# Reading a nanobody interface on an acyl carrier protein

The surface covered by this nanobody combines short helical stretches with loops, and mixes acidic side chains with hydrophobic ones. It belongs to an acyl carrier protein from Rhodovibrio. All structures and outcomes here come from computation, with none measured in the laboratory.

Target: MTTFEQVREVLASTLQLGDSVKTFTPETGLLDEIPEFDSMAVVNVVAGLEEHFDIVIDDEELTAEHFATLGSLTVFVDDKLTANAA

Starting nanobody: DVQLVESGGGLVHPGGSLRLSCAASGRTRSVFSMGWFRQAPGKDREFVAAINWLRGPTYYADSVQGRFTISRDNDKNSVYLQMNSLKPEDTAVYYCAANKTAIPRRRPENVDYWGRGTQVTVSS

Backbone model:
Amino acid sequence: MTTFEQVREVLASTLQLGDSVKTFTPETGLLDEIPEFDSMAVVNVVAGLEEHFDIVIDDEELTAEHFATLGSLTVFVDDKLTANAA
Amino acid sequence: DVQLVESGGGLVHPGGSLRLSCAASGRTRSVFSMGWFRQAPGKDREFVAAINWLRGPTYYADSVQGRFTISRDNDKNSVYLQMNSLKPEDTAVYYCAANKTAIPRRRPENVDYWGRGTQVTVSS
């Protein structure tokens, strides 16, 4: 599975979105678009990403722009995975 | 984009208390930390207190530690500053500040959003 598909699955399980995530694209807005994605959801999604990808995400790394769209969140995760592989 | 509106300022005697409120509107889900700065006449704007909105840690300037308490109400997108044991040196315009980063910014030039300020005067 691609990083995008894996991030989408983490969102579905963490926010209990079910099959509605199948319509998500990189342009799909998160923080300001999906009612389930509030500030507390950020914490839960970060924990889900850490567990799924076996990575550590510190609060110092987090900005709201990372969670603006599914695409921006996917890039953030890709950057973490690339940095860990180097 | 994000608007911040302060209230609760006023005139109080030394040793008194005030409670400041700041309500956020607009793209409030992008706000990962909120806090307060103050500016006394002829001085630079200085950090007072802040809260990480994600996990909740609070931060205080040394000059207010133990006297001021910051808290939040997620349902109202608001932060509060309970100011106890007020001193004349606490006299300032108090500004609400908000950031897109979870770790609050302590320097004014790094703050993403400002309120218009509310006057607090501590005088005999």

Numbering runs sequentially along each chain, without an antibody scheme. Every substitution is in the binder, and each candidate is compared with the template, the best design so far.

## Lys100Leu

In CDR3, Lys100 forms a salt bridge with target Glu65, and both packs against Ala64 and hydrogen-bonds to it, backbone to backbone. What happens with leucine here?

Prediction: The candidate ranks far lower and has no reliable pose. Leucine probably leaves Glu65 without a polar partner.

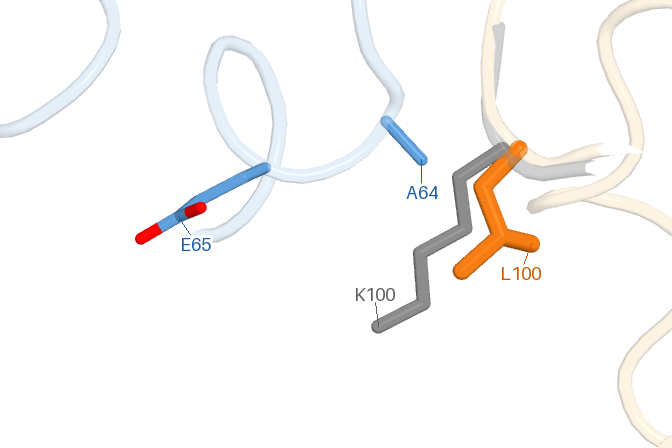
Lys100Leu beside target Ala64 and Glu65, with the old side chain gray, the new one orange and target residues blue. In every panel, a dashed line is a polar contact in that particular model; the text counts only contacts that most of the models share.

## Arg29Met and Phe32Ser

In CDR1, Arg29 touches target Leu31 and Asp38 and hydrogen-bonds to the backbone of Ile34 and Phe37. Phe32 lies against target Leu31, Val42, Thr63, Ala64 and Phe67. How do methionine and serine fare?

Prediction: The modelled interaction gets much weaker, with no dependable placement. Lost hydrogen bonds, lost hydrophobic bulk or both could be responsible.

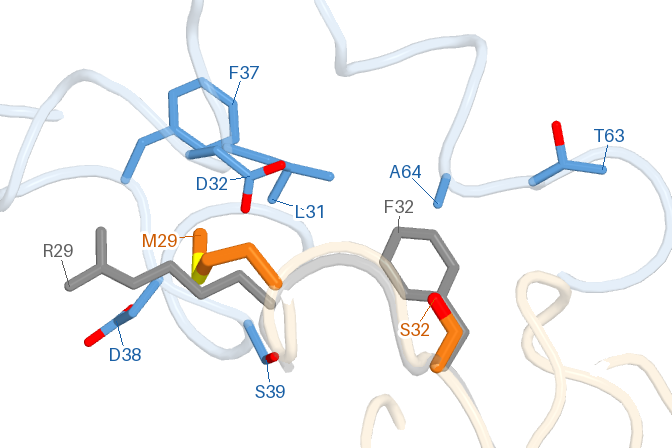
Arg29Met and Phe32Ser near target Leu31, Phe37, Asp38 and Ala64.

## Arg29Asn and Phe32His

Can asparagine take over Arg29's backbone bonds while histidine takes Phe32's place on the target's hydrophobic patch?

Prediction: This pair ranks far lower and finds no convincing pose. Asparagine may be too short, and histidine too polar.

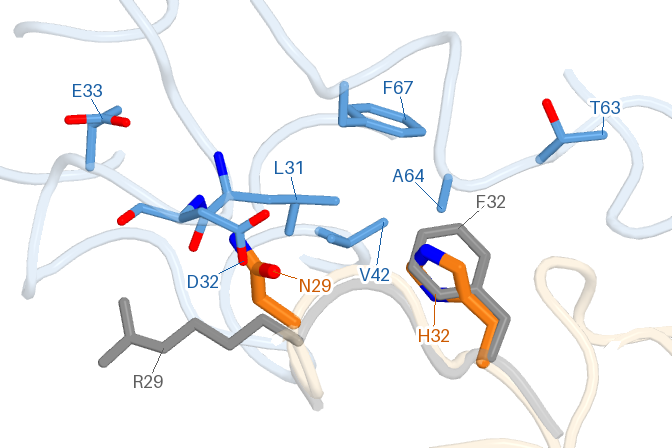
Arg29Asn and Phe32His near target Leu31, Val42 and Phe67.

## Arg29Tyr and Leu54Arg

Arg29 holds the target loop, while Leu54 in CDR2 rests on target Ser39 and Val42. What follows from a ring at the first position and a charge at the second?

Prediction: A much weaker modelled interaction follows, its geometry uncertain. Tyrosine cannot reproduce arginine's several hydrogen bonds, and a charge may sit poorly against valine.

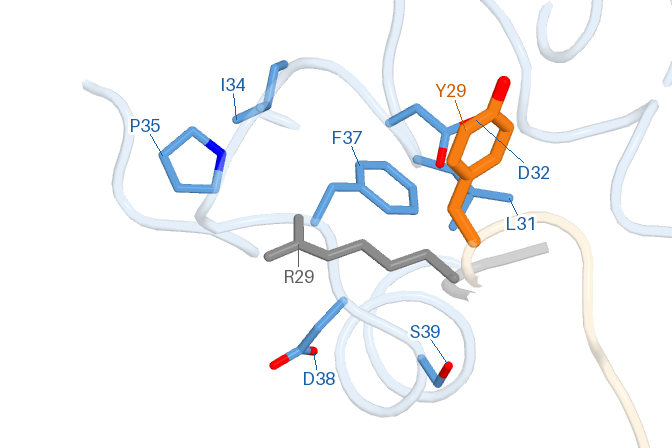
Arg29Tyr beside target Ile34, Phe37 and Asp38.

## Arg55Ala and Thr101Arg

Arg55 in CDR2 makes a salt bridge with target Asp59, whereas Thr101 in CDR3 only grazes target Leu62 and Thr63. What if the arginine moves, in effect, between loops?

Prediction: The design ranks far lower, without a trustworthy pose. Alanine offers Asp59 no side-chain hydrogen bond, and the new arginine may be awkwardly placed.

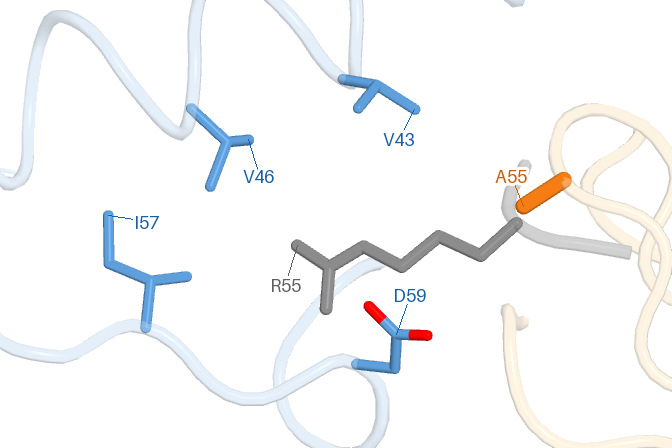
Arg55Ala beside target Val43, Val46, Ile57 and Asp59.

## Arg55Thr and Thr101Ser

Suppose Arg55, the partner of target Asp59, and the lightly engaged Thr101 both become smaller hydroxyl-bearing residues. Which way does the ranking move?

Prediction: It moves far higher, and this candidate becomes the template. Thr55 packs against Asp59 and hydrogen-bonds to it, while Ser101 remains marginal. Binder Phe32 gains target Leu62, and binder Ala102 and Ile103 leave Asp59. Shorter side chains may let the loops seat better, though neither substitution can be credited alone.

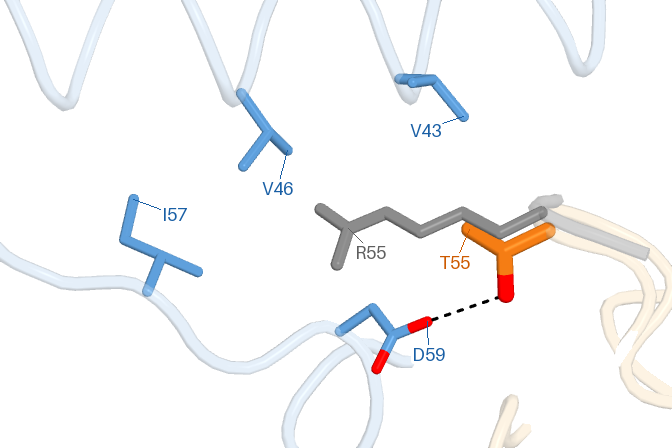
Arg55Thr beside target Val43, Val46, Ile57 and Asp59.

## Leu54Ile

Leu54 touches target Ser39 and Val42. Does the position of its branch matter?

Prediction: The ranking is essentially unchanged, so the template keeps leucine. Isoleucine retains Val42 but loses Ser39, while binder Ala102 reaches target Leu62 and binder Ile103 regains Asp59. Similar hydrophobic bulk appears to serve equally well.

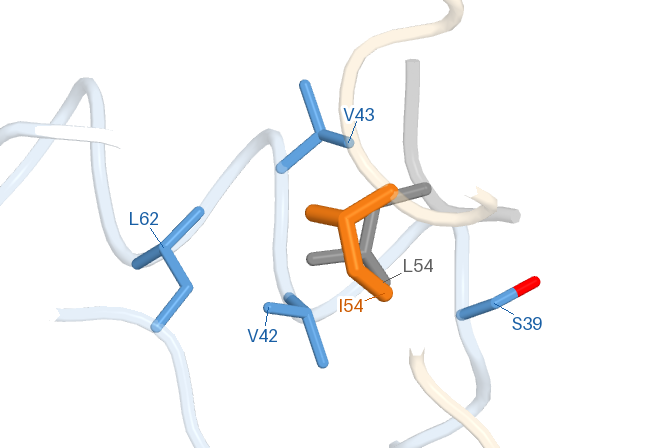
Leu54Ile beside target Ser39, Val42, Val43 and Leu62.

## Phe32Ile and Ile103Tyr

Phe32 now contacts target Leu62 along with the rest of its patch, and Ile103 in CDR3 leans on target Glu60. What comes of removing one ring and adding another?

Prediction: The modelled interaction becomes much weaker, and no pose is well supported. Isoleucine may cover the patch poorly, although the tyrosine could also contribute.

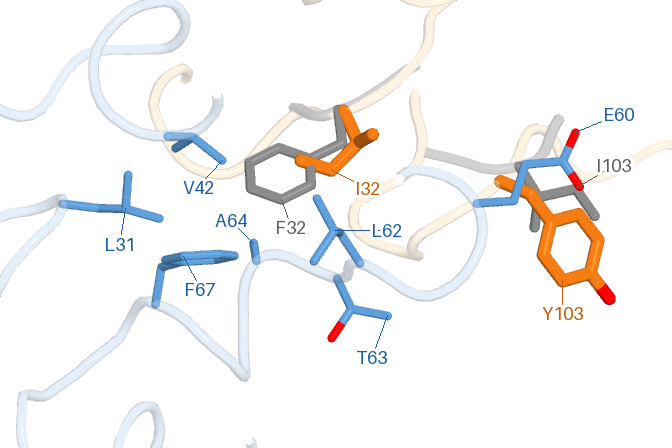
Phe32Ile and Ile103Tyr near target Val42, Glu60, Leu62 and Phe67.

## Ser30Trp

Ser30 in CDR1 only brushes target Leu31 and Ala64. How does the largest side chain behave here?

Prediction: Tryptophan ranks higher and enters the template. It packs against target Leu31, Asp32, Ala64, Glu65 and Ala68 and hydrogen-bonds to Asp32, while binder Phe32 gives up Leu31. The indole probably helps by covering surface that serine left unused.

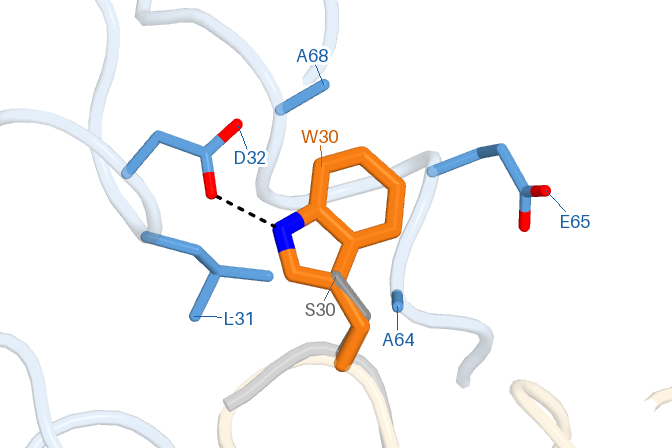
Ser30Trp among target Leu31, Asp32, Ala64, Glu65 and Ala68.

## Arg29Lys and Ser101Tyr

Arg29 now bonds to the backbone of target Leu31, Ile34, Pro35 and Phe37, and Ser101 skims target Glu60, Leu62 and Thr63. What do lysine and tyrosine change?

Prediction: The modelled interaction stays about level, and the template stands. Lys29 keeps the bonds to Ile34 and Pro35, and Tyr101 packs on Thr63. Binder Ile103 picks up target Asp59, while binder Lys100 loses its packing on Glu65. A long, positive hydrogen-bond donor may suffice at 29, or gains may offset losses.

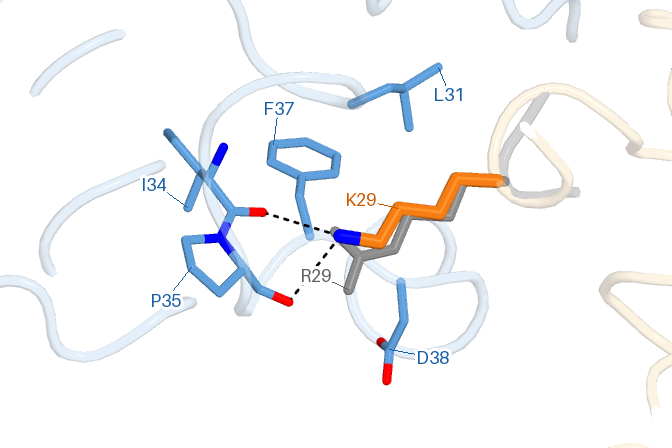
Arg29Lys beside target Leu31, Ile34, Pro35 and Phe37.

## Lys100His and Ile103Arg

Lys100 engages target Ala64 and pairs with Glu65, while Ile103 packs on target Glu60. What happens when the positive charge shifts along CDR3?

Prediction: The modelled interaction gets stronger, and both substitutions are carried forward. His100 preserves the Ala64 backbone bond and hydrogen-bonds to Glu65, while Arg103 adds a salt bridge to Glu60. Giving each glutamate a polar partner is a plausible reason.

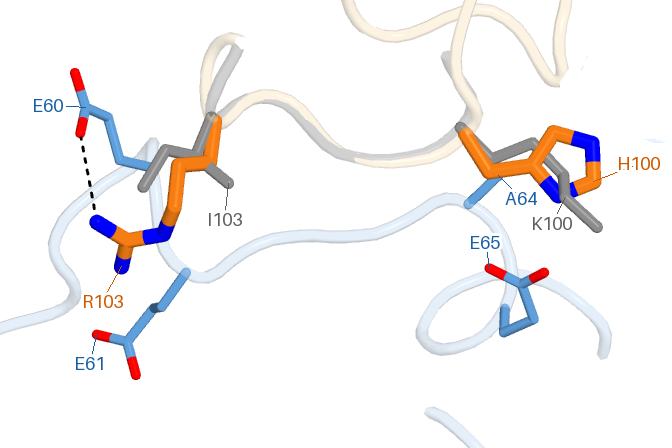
Lys100His and Ile103Arg beside target Glu60, Glu61, Ala64 and Glu65.

## Arg29Trp and Tyr59Phe

Arg29 binds the target loop's backbone, and binder Tyr59 in CDR2 hydrogen-bonds to target Glu60. How does a more hydrophobic pair compare?

Prediction: It ranks far lower, and neither new residue keeps a consistent contact with the target. Phenylalanine lacks the hydroxyl and tryptophan has just one side-chain donor, so lost hydrogen bonds are a likely cause.

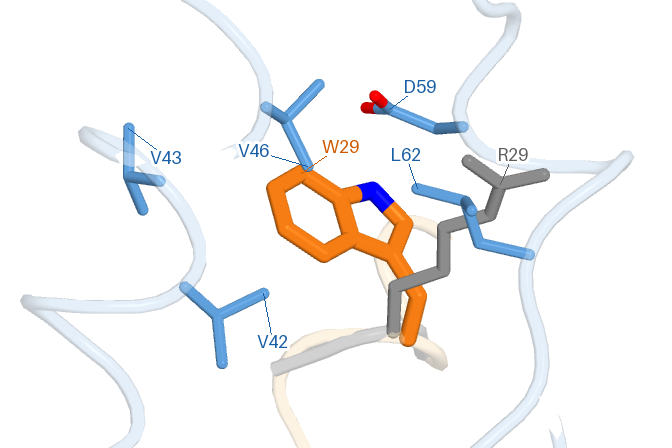
Arg29Trp with target Val42, Val43, Val46, Asp59 and Leu62.

## Phe32Tyr and Pro104Phe

Phe32 covers the hydrophobic patch, while Pro104 in CDR3 hardly meets target Glu60. What is the effect of an extra hydroxyl and an extra aromatic ring?

Prediction: The modelled interaction is much weaker, with no assured pose. The hydroxyl may be costly to bury, or losing proline may loosen CDR3.

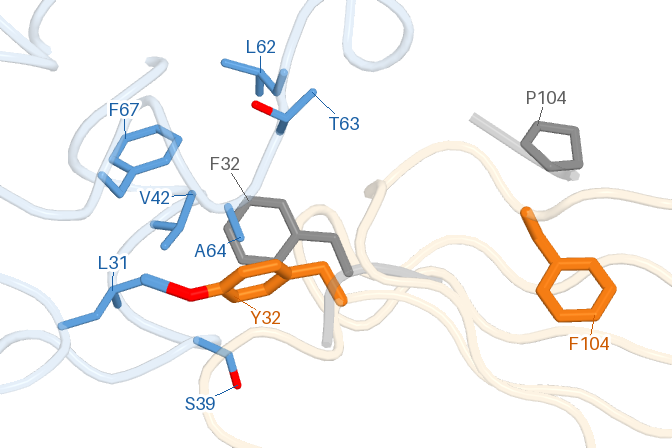
Phe32Tyr and Pro104Phe with target Leu31, Val42, Leu62 and Phe67.

## Leu54Gln

Leu54 now touches target Ser39, Val42 and Leu62. Can a polar side chain of similar size stand in?

Prediction: Glutamine ranks far lower and yields no credible pose. Since isoleucine is tolerated, this position probably needs a nonpolar side chain against Val42 and Leu62.

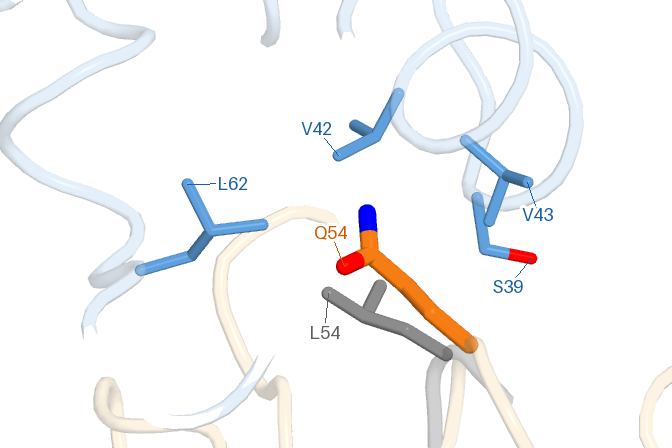
Leu54Gln beside target Ser39, Val42, Val43 and Leu62.

## Arg29His and Phe32Trp

Arg29 grips the target loop and Phe32 fills the neighbouring patch. How do histidine and tryptophan handle these roles?

Prediction: The candidate ranks lower. Trp32 touches the same residues as phenylalanine, and binder Arg103 gains a bond to target Glu60's backbone. His29 bonds to target Leu31 and Phe37 but misses Ile34 and Pro35, which may explain the decline.

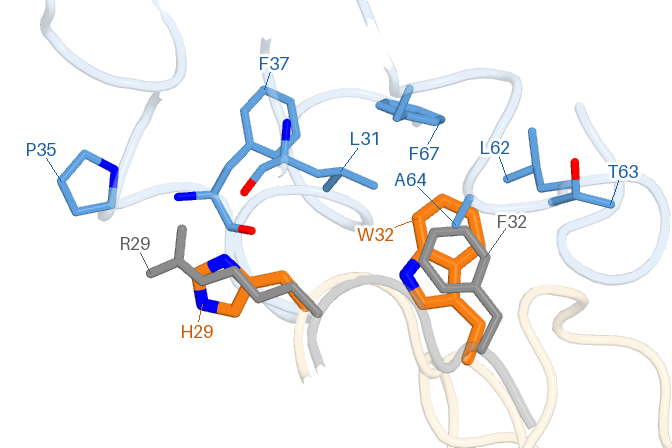
Arg29His and Phe32Trp near target Leu31, Pro35, Phe37 and Phe67.

## Arg29Met and Asn52His

Arg29 supplies backbone bonds to the target loop, and Asn52 in CDR2 hydrogen-bonds to target Asp59. Where does replacing both leave the design?

Prediction: It ranks far lower, with its placement unresolved. Methionine's side chain cannot donate hydrogen bonds, and histidine may fit poorly beside Asp59.

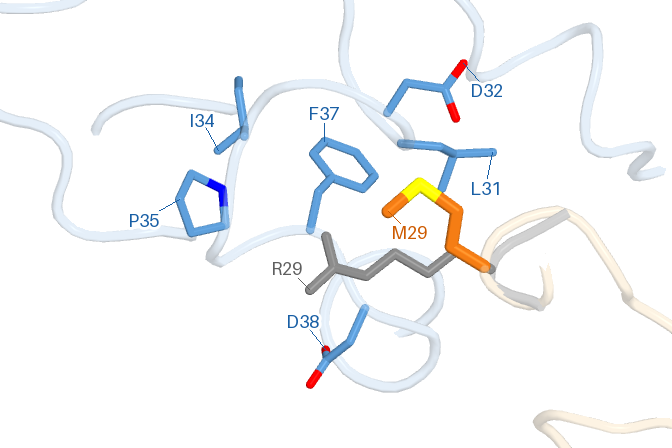
Arg29Met beside target Leu31, Ile34, Pro35 and Phe37.

## Arg103Lys

Arg103 packs on target Glu60 and forms a salt bridge with it. Is lysine equivalent?

Prediction: The ranking holds roughly steady, and arginine stays. Lysine keeps the packing without the salt bridge, suggesting that a nearby positive charge may be enough.

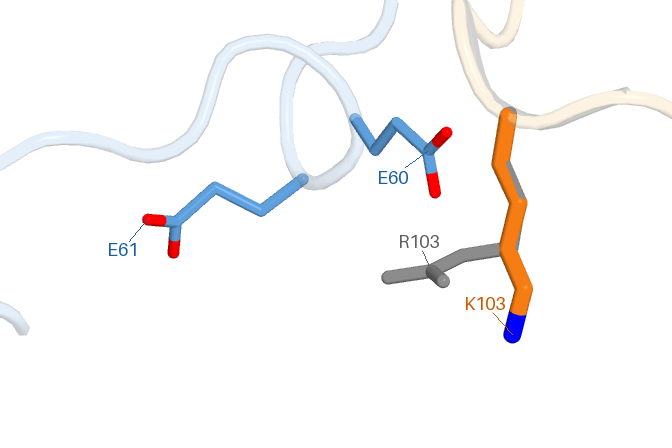
Arg103Lys beside target Glu60 and Glu61.

## Trp30Asn

Trp30 spans target Leu31, Ala64, Glu65 and Ala68 and hydrogen-bonds to Asp32. What does a small amide do in its place?

Prediction: The modelled interaction gets much weaker. Asn30 touches only Ala64, and binder Arg29 stops packing on target Phe37. Like serine, asparagine seems too small to bridge this surface.

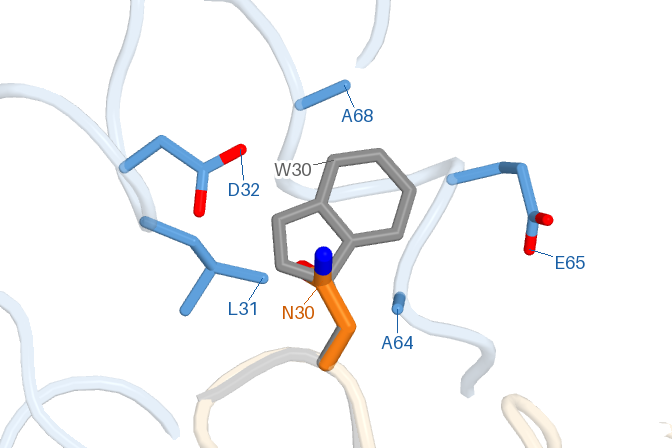
Trp30Asn among target Leu31, Asp32, Ala64, Glu65 and Ala68.

## The resulting design

The best design combines Ser30Trp, Arg55Thr, Lys100His, Thr101Ser and Ile103Arg. It ranks far higher than the start and has a confidently predicted interface.

Final nanobody: DVQLVESGGGLVHPGGSLRLSCAASGRTRWVFSMGWFRQAPGKDREFVAAINWLTGPTYYADSVQGRFTISRDNDKNSVYLQMNSLKPEDTAVYYCAANHSARPRRRPENVDYWGRGTQVTVSS

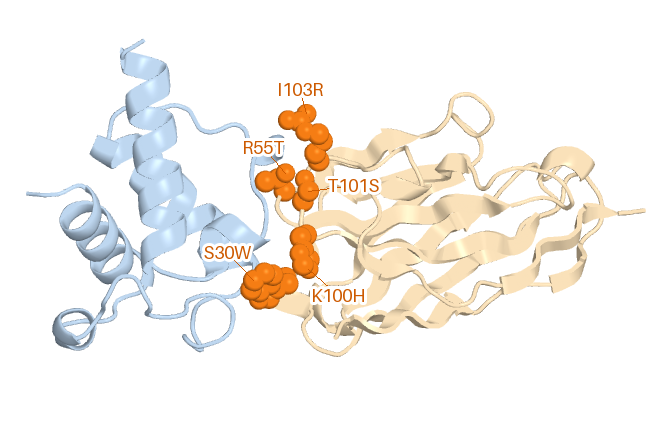
The whole final complex, with the target pale blue, the binder pale orange and side chains that differ from the start as orange spheres.

## What this target wants from a binder

The predictions favor a hydrophobic centre: tryptophan at binder position 30, spanning target Leu31 to Ala68; phenylalanine at 32, against target Val42, Leu62 and Phe67; and leucine or isoleucine at 54, beside target Val42.

Around it, they favor polar partners. Arginine, or perhaps lysine, at binder position 29 binds the target loop's backbone. Binder Asn52 and Thr55 meet target Asp59, binder Tyr59 and a positive residue at 103 meet Glu60, and binder His100 meets Ala64 and Glu65. The final model also pairs binder Arg27 with target Asp32 and joins the backbones of binder Ala102 and target Leu62, though neither position is varied.

The clearest things to avoid are a small residue at 30, a polar one at 54 and a nonpolar one at 100. The predictions also discourage giving up the positive donor at 29 or the phenylalanine at 32, although that evidence comes only from paired substitutions.